This target is a helicase from Bacteria, and the sequence shown may be only one of its domains.

Target sequence: MPKLNTFDVVIRTGARGPGAAPKWSINGFVVDFEQSKGGTGPGETFEGTANPGSFPHTLLIRGPESGAWDIEEARITYFTQGDQPYAVRLGAVTLDADADLNIWYERPQKVFDV

Starting binder, a minibinder of 64 residues: SLKERLLLMRIRKKAKENPKYEDQLQDYENMYNRTMAIKSKKERAKHLKELRKILESYVAEIEQ

This is the structural model for those sequences.
Amino acid sequence: MPKLNTFDVVIRTGARGPGAAPKWSINGFVVDFEQSKGGTGPGETFEGTANPGSFPHTLLIRGPESGAWDIEEARITYFTQGDQPYAVRLGAVTLDADADLNIWYERPQKVFDV
Amino acid sequence: SLKERLLLMRIRKKAKENPKYEDQLQDYENMYNRTMAIKSKKERAKHLKELRKILESYVAEIEQ
């Protein structure tokens, strides 16, 4: 499992959005983005940078405390220790108080041979 | 708990033999200390449950 030093997000909001900057969490600990630009209102683009400096077992963009957040597209760029940066693109998803976005895609591949 | 202490002892022994686990063990210990500083018993229990899953994942990786 790689150590995640930093990640960047670029998130486009569709029809519904909370307006406030979102939070993220690592291994259950909820954190604000250290640097951010833009917003999460309808039609807006949010850009954020986070510096976990930790080994993620869970890594989430947290849903808003109330209302809906229609994400049309999210691009996450990962800066892991010992590797070149890489990015993923996530398609449309709606978050809310009970729905978070999983953004950890460097988990070790498991062998499911049962 | 006793089970968690035994798992930690196994991981610490392996970390002495293989430095790639040393940083992971330190990260776990930091999260544990942060969790134990949480005043809310309910919130602390939620984090401890997550930490147990993390610890079990490390043991599985080490002993595969």
């Amino acid at each position: 499992m790689p150590k995640l030093n930093t990640f960047d997000v670029v998130i486009r909001t569709g029809a519904r959005g909370p307006g406030a900057a979102p939070k993220w969490s690592i291994n259950g600990f909820v954190v604000d983005f250290e640097q951010s630009k833009g917003g999460t209102g309808p039609g807006e683009t949010f850009e954020g940078t986070a510096n976990p400096g930790s080994f993620p077992h869970t890594l989430l963009i947290r849903g808003p405390e109330s209302g809906a957040w229609d994400i049309e597209e999210a691009r996450i760029t990962y800066f892991t220790q010992g590797d070149q940066p890489y990015a993923v693109r996530l398609g449309a998803v709606t978050l809310d108080a009970d729905a978070d976005l999983n953004i950890w895609y460097e988990r070790p591949q498991k062998v499911f041979d049962v | 708990s006793l089970k968690e202490r035994l798992l930690l002892m196994r991981i610490r022994k392996k970390a002495k033999e293989n430095p790639k686990y040393e940083d992971q063990l330190q990260d776990y210990e930091n999260m544990y200390n942060r969790t134990m500083a949480i005043k809310s018993k309910k919130e602390r229990a939620k984090h401890l449950k997550e930490l147990r899953k993390i610890l079990e994942s490390y043991v599985a990786e080490i002993e595969q």

Nobody has measured binding here: the structures and the effects of every mutation are computed by a structure prediction model.

The first round makes three mutations in the starting binder, which serves as the parent. Gln24 to Leu is on helix 2, where the glutamine lies against the target's Phe55. His47 to Val and Tyr58 to Thr are both on helix 3. The histidine hydrogen-bonds to the backbone of the target's Gly28 and covers its Phe29, while the tyrosine rests on the target's Met1 and His57. The triple mutant scores below the parent, which is kept. The model doesn't settle on a pose for it, so no new contacts can be read. One likely factor is that valine cannot replace the hydrogen bond made by His47, but the three effects are not separated.

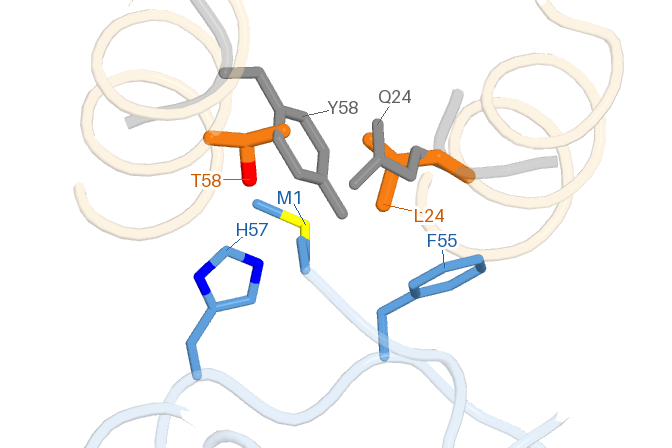
Close-up of Tyr58 to Thr and Gln24 to Leu, with the old side chains in gray, the new ones in orange and the target's Met1, Phe55 and His57 in blue. Here and below, any dashes link polar atoms that lie close in one sampled model; some don't hold up in repeat predictions, and the text doesn't count them.

Round two makes a single mutation, Tyr58 to Ile, at the position on helix 3 where the tyrosine contacts the target's Met1 and His57. By the model, this variant is more likely to bind than the parent, so Ile58 is carried forward. The new side chain makes less contact, not more: it only grazes the target's His57 and no longer reaches Met1. The contacts therefore don't explain the gain, though a compact, greasy side chain evidently suits this edge of the modelled interface.

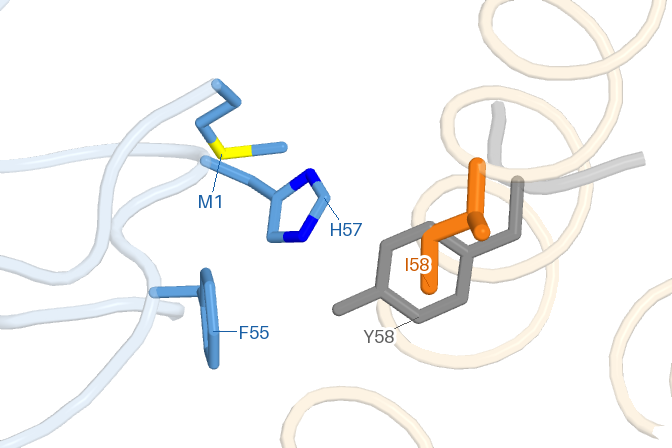
Close-up of Tyr58 to Ile, with the target's Met1, Phe55 and His57.

In round three, Lys20 to Glu reverses a charge on helix 2. The lysine lies along the target's Phe55, at the margin of the interface. The mutation is predicted to be tolerated, scoring level with the parent, and it is not adopted. Glu20 leaves Phe55 and makes only a slight contact with the target's Phe112. Neither side chain appears to contribute much here, which would explain why swapping the charge matters so little.

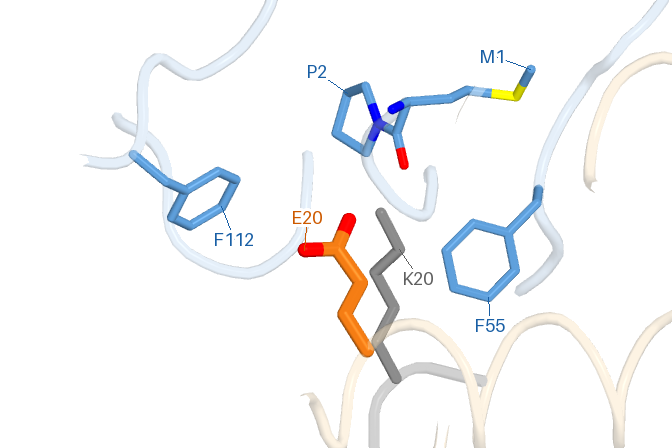
Close-up of Lys20 to Glu, with the target's Met1, Pro2, Phe55 and Phe112.

Round four combines Asp23 to Tyr, Met31 to Asp and Ile58 to Lys. On helix 2, Asp23 sits against the target's Phe55, and Met31 fills the space beside the target's Asn27 and Phe29. Ile58, on helix 3, touches the target's His57 lightly. The combination is predicted to be severely damaging, and the parent stands. With no reliable pose, the individual contributions can't be traced. The likeliest problem is the charged aspartate at position 31, which replaces a nonpolar side chain lying against an aromatic one.

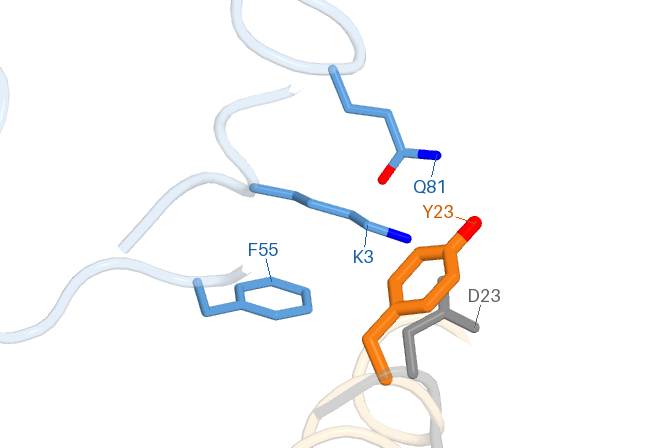
Close-up of Asp23 to Tyr, with the variant laid onto the earlier design's pose and the target's Lys3, Phe55 and Gln81 drawn.

Round five pairs Met31 to Val with Ser57 to His. The methionine again covers the target's Asn27 and Phe29 from helix 2, while Ser57, on helix 3, has only light contact with the target's Met1 and His57. Predicted binding is much weaker than the parent's, and neither mutation is kept. The model offers no dependable placement for the variant. Valine is nonpolar but shorter than methionine, so it may fill less of the space over Phe29; the histidine could also contribute, and the pair doesn't distinguish them.

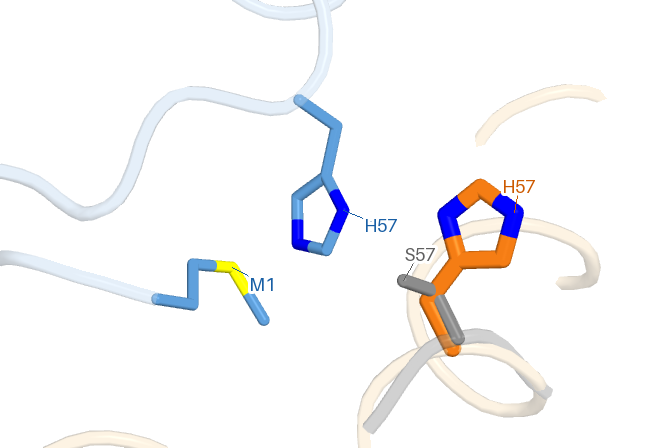
Close-up of Ser57 to His, with the target's Met1 and His57.

Round six shortens two side chains. Gln24 to Asn is on helix 2, against the target's Phe55, and Ile54 to Ala is on helix 3, where the isoleucine nestles against the target's Asn27 and His57. The double mutant scores far below the parent, which remains in place. Its binding pose is unresolved, so the lost contacts can't be listed one by one. Both replacements are smaller than the originals, and the likely cost is nonpolar surface no longer buried, particularly at position 54.

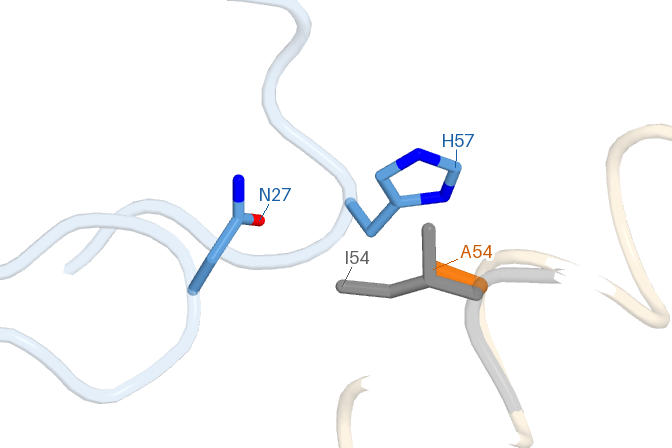
Close-up of Ile54 to Ala, with the variant laid onto the earlier design's pose and the target's Asn27 and His57 drawn.

Round seven introduces three amides: Arg34 to Gln, His47 to Asn and Ile58 to Asn. Arg34, on helix 2, lies across the target's Phe29. His47, on helix 3, covers the same phenylalanine and hydrogen-bonds to the backbone of the target's Gly28, and Ile58 brushes the target's His57. By the model, the variant is far less likely to bind, and the parent is retained. No trustworthy pose emerges. Two of the three changes shorten side chains that cover Phe29, which may leave that aromatic residue poorly buried.

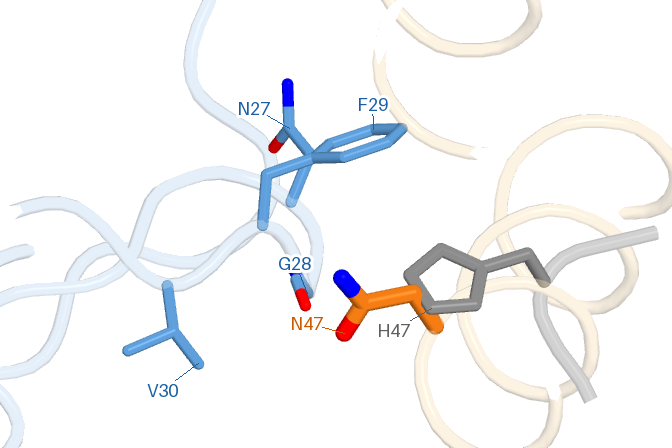
Close-up of His47 to Asn, with the target's Asn27, Gly28, Phe29 and Val30.

Round eight looks conservative: Met31 to Leu on helix 2 and Ile54 to Leu on helix 3. The methionine contacts the target's Asn27 and Phe29, and the isoleucine contacts Asn27 and His57, so both mutations exchange one nonpolar side chain for another. Even so, the pair is predicted to be badly damaging, and the parent is unchanged. The model no longer places the binder with confidence. Since greasiness is preserved at both positions, shape is the more likely issue, although the round can't say at which of the two.

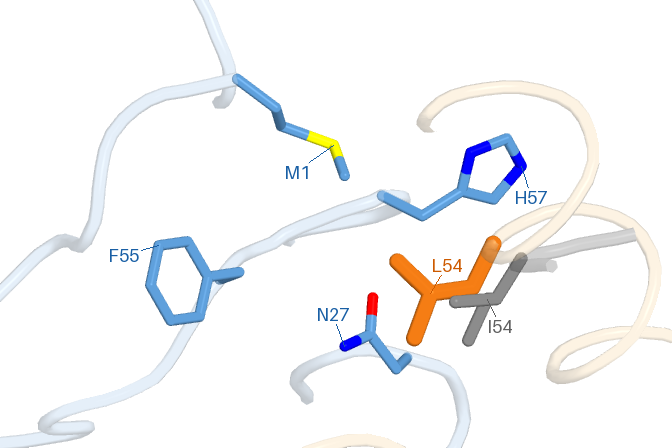
Close-up of Ile54 to Leu, with the target's Met1, Asn27, Phe55 and His57.

Round nine changes neighbors on helix 2, Met31 to Lys and Arg34 to Phe. Both original side chains lie on the target's Phe29, and Met31 also meets Asn27. Predicted binding falls a long way below the parent's, and both mutations are dropped. The computed pose is too uncertain to show where the new side chains go. The positive charge of Lys31 is poorly suited to a position where methionine makes nonpolar contact, but the effect of Phe34 is hidden behind it.

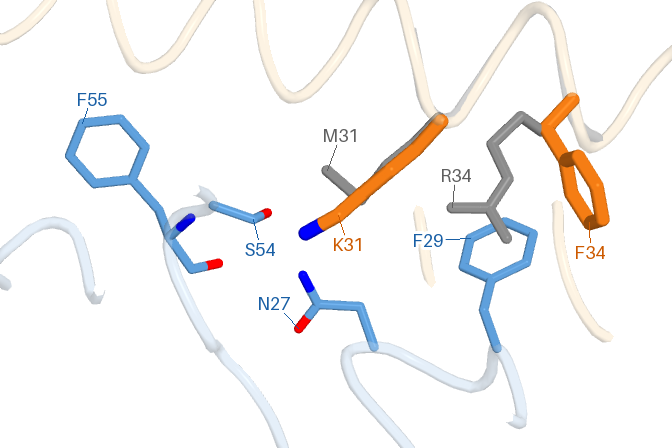
Close-up of Arg34 to Phe and Met31 to Lys, with the variant laid onto the earlier design's pose and the target's Asn27, Phe29, Ser54 and Phe55 drawn.

In round ten, Met31 to His on helix 2 is joined by Glu61 to Pro on helix 3. Met31 covers the target's Asn27 and Phe29; Glu61 hydrogen-bonds to the backbone of the target's Met1. The outcome is a large predicted loss, and the parent carries on. Again there is no well-defined interface to inspect. Proline tends to disrupt a helix and cannot supply the glutamate's hydrogen bond, so it is a plausible culprit, but His31 may be equally responsible.

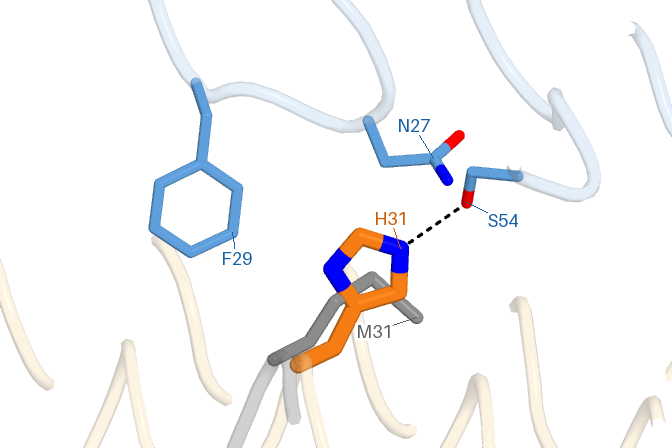
Close-up of Met31 to His, with the target's Asn27, Phe29 and Ser54.

Round eleven keeps to helix 2, with Gln24 to Met and Asn30 to Lys. The glutamine rests on the target's Phe55, while Asn30 has no lasting contact with the target. The variant scores above the parent, so Met24 and Lys30 both become part of the design. Met24 still covers Phe55 and now reaches the target's Met1 as well; Lys30 remains free of contact. A long, nonpolar side chain suits these two nonpolar neighbors, which makes Met24 the likelier source of the gain, though Lys30 is not tested separately.

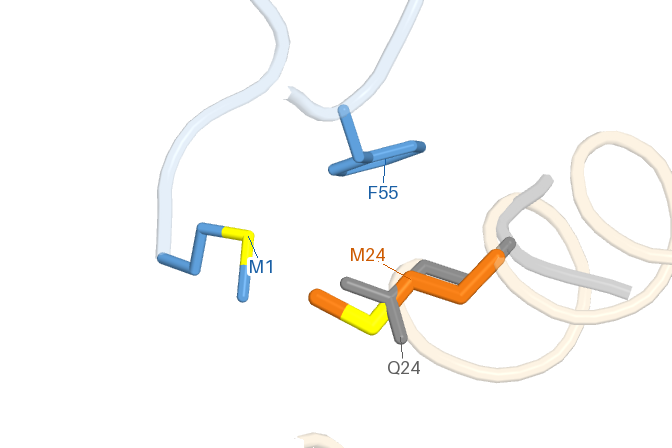
Close-up of Gln24 to Met, with the target's Met1 and Phe55.

Round twelve puts Lys20 to Trp together with Met31 to Ala, both on helix 2. In the current parent, Lys20 hydrogen-bonds to the backbone of the target's Met1, and Met31 keeps its place against Asn27 and Phe29. The pair is predicted to be strongly damaging, so the parent is kept. The model gives no pose firm enough to interpret. Alanine is much smaller than methionine and probably leaves Phe29 underpacked, while the bulky tryptophan is an untested second suspect.

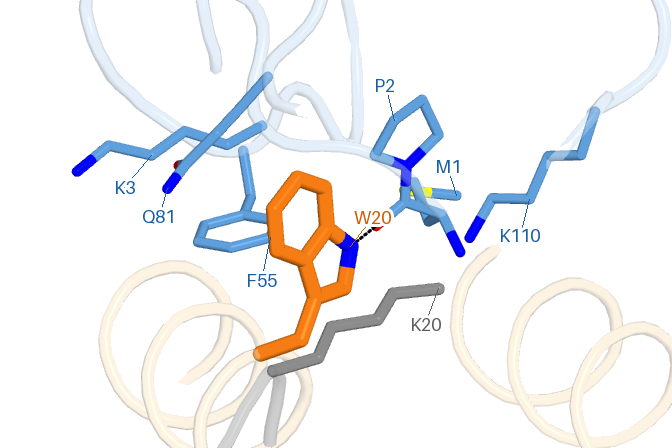
Close-up of Lys20 to Trp, with the target's Met1, Pro2, Lys3, Phe55, Gln81 and Lys110.

Round thirteen makes two small changes to acidic residues, Asp27 to Gln on helix 2 and Glu50 to Asp on helix 3. Asp27 hydrogen-bonds to the target's Ser54 and to the backbone of Phe55, and it also lies against both residues. Glu50 makes only passing contact with the target's Asn27 and Thr58. By the model, binding becomes far less likely, and neither mutation is carried forward. The pose is lost in the prediction. Glutamine is longer than aspartate and uncharged, so it probably can't reproduce the same compact set of contacts; Glu50 had less to lose.

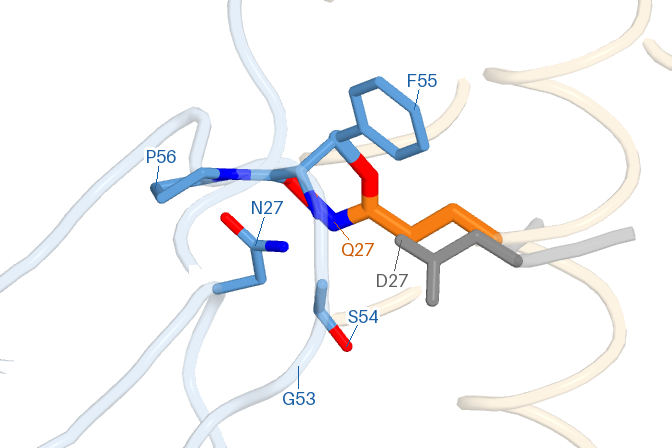
Close-up of Asp27 to Gln, with the target's Asn27, Gly53, Ser54, Phe55 and Pro56.

Round fourteen alters helix 3 with Lys53 to Arg and Glu61 to Lys. Lys53 has no steady contact with the target, whereas Glu61 lies on the target's Met1 and hydrogen-bonds to its backbone. The double mutant is predicted to bind about as well as the parent, which is left as it was. Arg53 is still without a partner, and Lys61 stays against Met1 but gives up the hydrogen bond. That bond therefore seems dispensable in the model, unless Arg53 is quietly compensating.

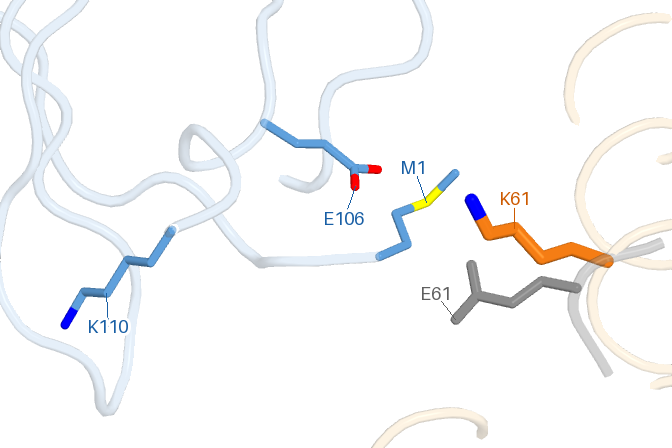
Close-up of Glu61 to Lys, with the target's Met1, Glu106 and Lys110.

Round fifteen places two acids on helix 3, Lys53 to Asp and Ser57 to Glu. Lys53 has no settled target contact, and Ser57 only skims the target's Met1 and His57. The pair is predicted to be advantageous, and Asp53 and Glu57 join the design. Asp53 now lies against the target's His57. Glu57 contacts Met1 and His57, hydrogen-bonds to that histidine and forms a salt bridge with the target's Arg107. Nearby, Glu50 settles against Asn27 and hydrogen-bonds to Thr58. Negative charge close to Arg107 is the likely advantage, with the two mutations sharing the credit.

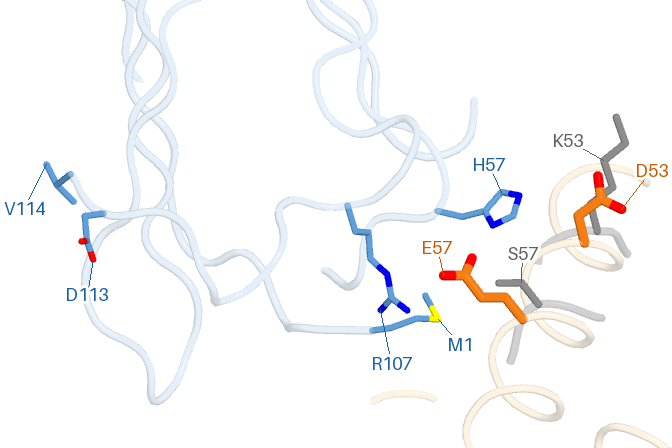
Close-up of Ser57 to Glu and Lys53 to Asp, with the target's Met1, His57, Arg107, Asp113 and Val114.

Round sixteen revisits helix 3 with Glu50 to Lys and Glu57 to Asp. Glu50 touches the target's Asn27 and hydrogen-bonds to Thr58; Glu57 contacts Met1 and His57, with its hydrogen bond to His57 and its salt bridge to Arg107. The variant scores below the parent and is set aside. Lys50 actually holds Asn27, Gly28 and Thr58, including the bond to Thr58. Asp57 keeps only the hydrogen bond to His57, and Asp53 loses its contact with that histidine. Aspartate is one carbon shorter than glutamate, which probably costs it the salt bridge.

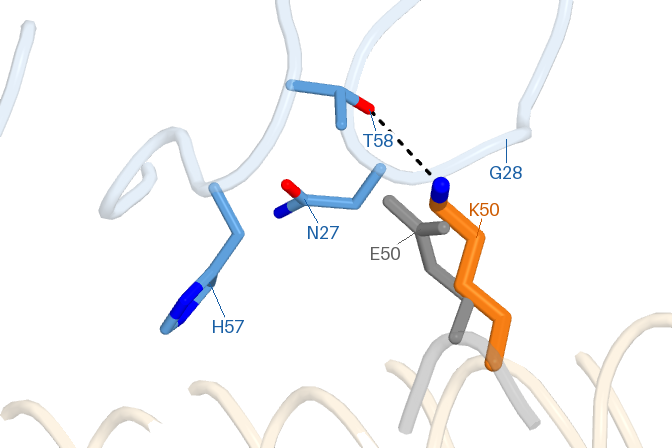
Close-up of Glu50 to Lys, with the target's Asn27, Gly28, His57 and Thr58.

Round seventeen tests His47 to Met and Asp53 to Lys on helix 3. His47 covers the target's Phe29 and hydrogen-bonds to the backbone of Gly28, and Asp53 rests on the target's His57. Predicted binding is weaker than the parent's, so both original residues stay. Met47 still lies on Gly28 and Phe29 but makes no hydrogen bond, and Lys53 finds no steady partner. Glu50 also loses its contacts with Asn27 and Thr58, and Glu57 its contact with Met1. The missing polar interactions probably matter more than the nonpolar contact that Met47 preserves.

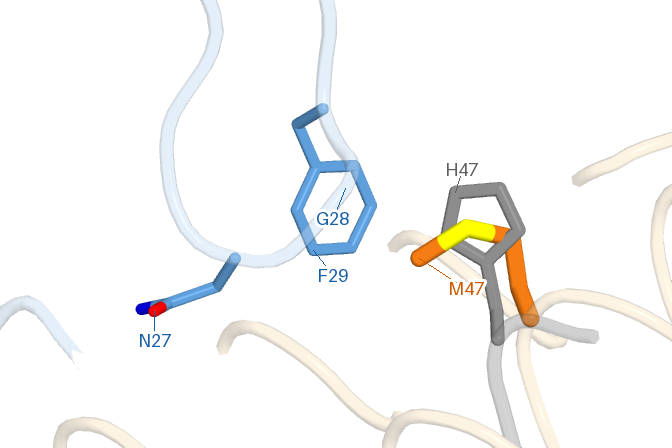
Close-up of His47 to Met, with the target's Asn27, Gly28 and Phe29.

Round eighteen returns to helix 2 with Asp23 to Arg and Met31 to Ile. Asp23 contacts the target's Lys3 and Phe55 and forms a salt bridge with that lysine. Met31 covers Asn27 and Phe29 as before. The result is a large predicted loss, and the parent is preserved. No pose can be relied on. Arg23 would set one positive charge near another, at the target's Lys3, a probable source of repulsion; the contribution of Ile31 remains mixed in.

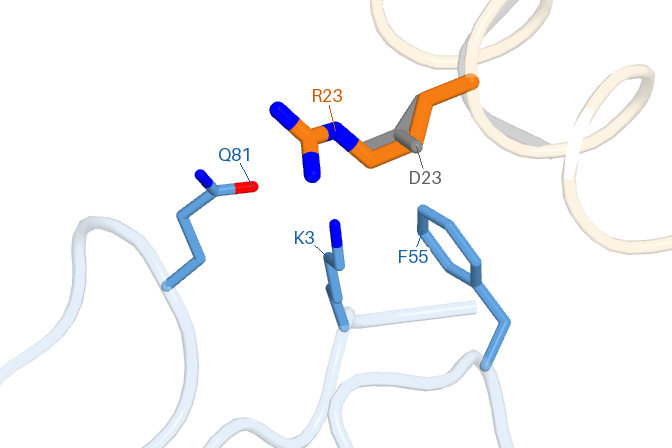
Close-up of Asp23 to Arg, with the variant laid onto the earlier design's pose and the target's Lys3, Phe55 and Gln81 drawn.

Round nineteen works away from the interface: Lys3 to Tyr on the binder's helix 1, Glu22 to Ala on helix 2 and Lys41 to Pro on helix 3. None of the three original residues has a steady contact with the target. The triple mutant is more likely to bind than the parent, by the model, and all three mutations are adopted. The new side chains don't touch the target either. Glu50 gains contact with the target's His57 while Glu57 loses some, an exchange too small to account for the result. The contacts leave the gain unexplained, and the three mutations can't be ranked.

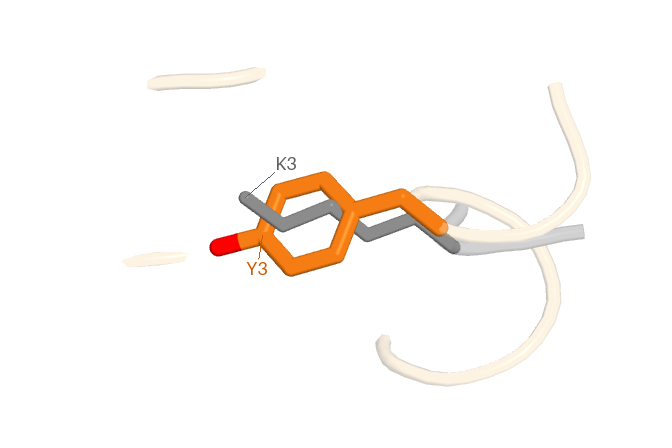
Close-up of Lys3 to Tyr on the binder, where no target residue is close enough to be drawn.

The design from round nineteen is the best overall, and it is predicted to be far more likely to bind than the starting binder. It carries Tyr3, Ala22, Met24, Lys30, Pro41, Asp53, Glu57 and Ile58.

Final binder sequence: SLYERLLLMRIRKKAKENPKYADMLQDYEKMYNRTMAIKSPKERAKHLKELRDILEEIVAEIEQ

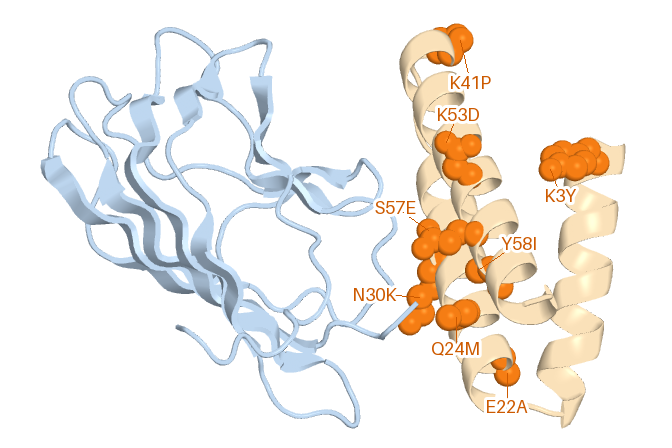
The whole final complex, with the target in pale blue, the binder in pale orange and the side chains that differ from the start shown as orange spheres.

Taken together, the predictions favor a binder that covers the target's Phe29 and Phe55 with helix 2 and surrounds its His57 with helix 3. Position 31 calls for methionine: Asp, Val, Leu, Lys, His, Ala and Ile all accompany large predicted losses, though always alongside another mutation. At position 24, a long nonpolar methionine over Phe55 and Met1 looks favorable, whereas Leu and Asn appear only in losing combinations. Asp27 is best left to bond with Ser54 and the backbone of Phe55, and an acid at position 23 suits the target's Lys3.

On helix 3, His47 pairs nonpolar cover of Phe29 with a hydrogen bond to Gly28, and none of Val, Asn or Met replaces it successfully in the combinations tried. Ile54 likewise seems worth keeping, since Ala and Leu both occur in strongly losing pairs. Acids at 53 and 57 suit the ground around His57 and Arg107, with glutamate apparently better than the shorter aspartate at 57. Position 58 favors isoleucine over tyrosine, the clearest single result because that mutation is tested alone.

The margins are more forgiving: Lys20 accepts glutamate, and Glu61 accepts lysine in the one pair that tests it. What the predictions advise against is charge or lost bulk over Phe29, positive charge beside Lys3, and proline at position 61, with the caution that most of these warnings come from mutations made together.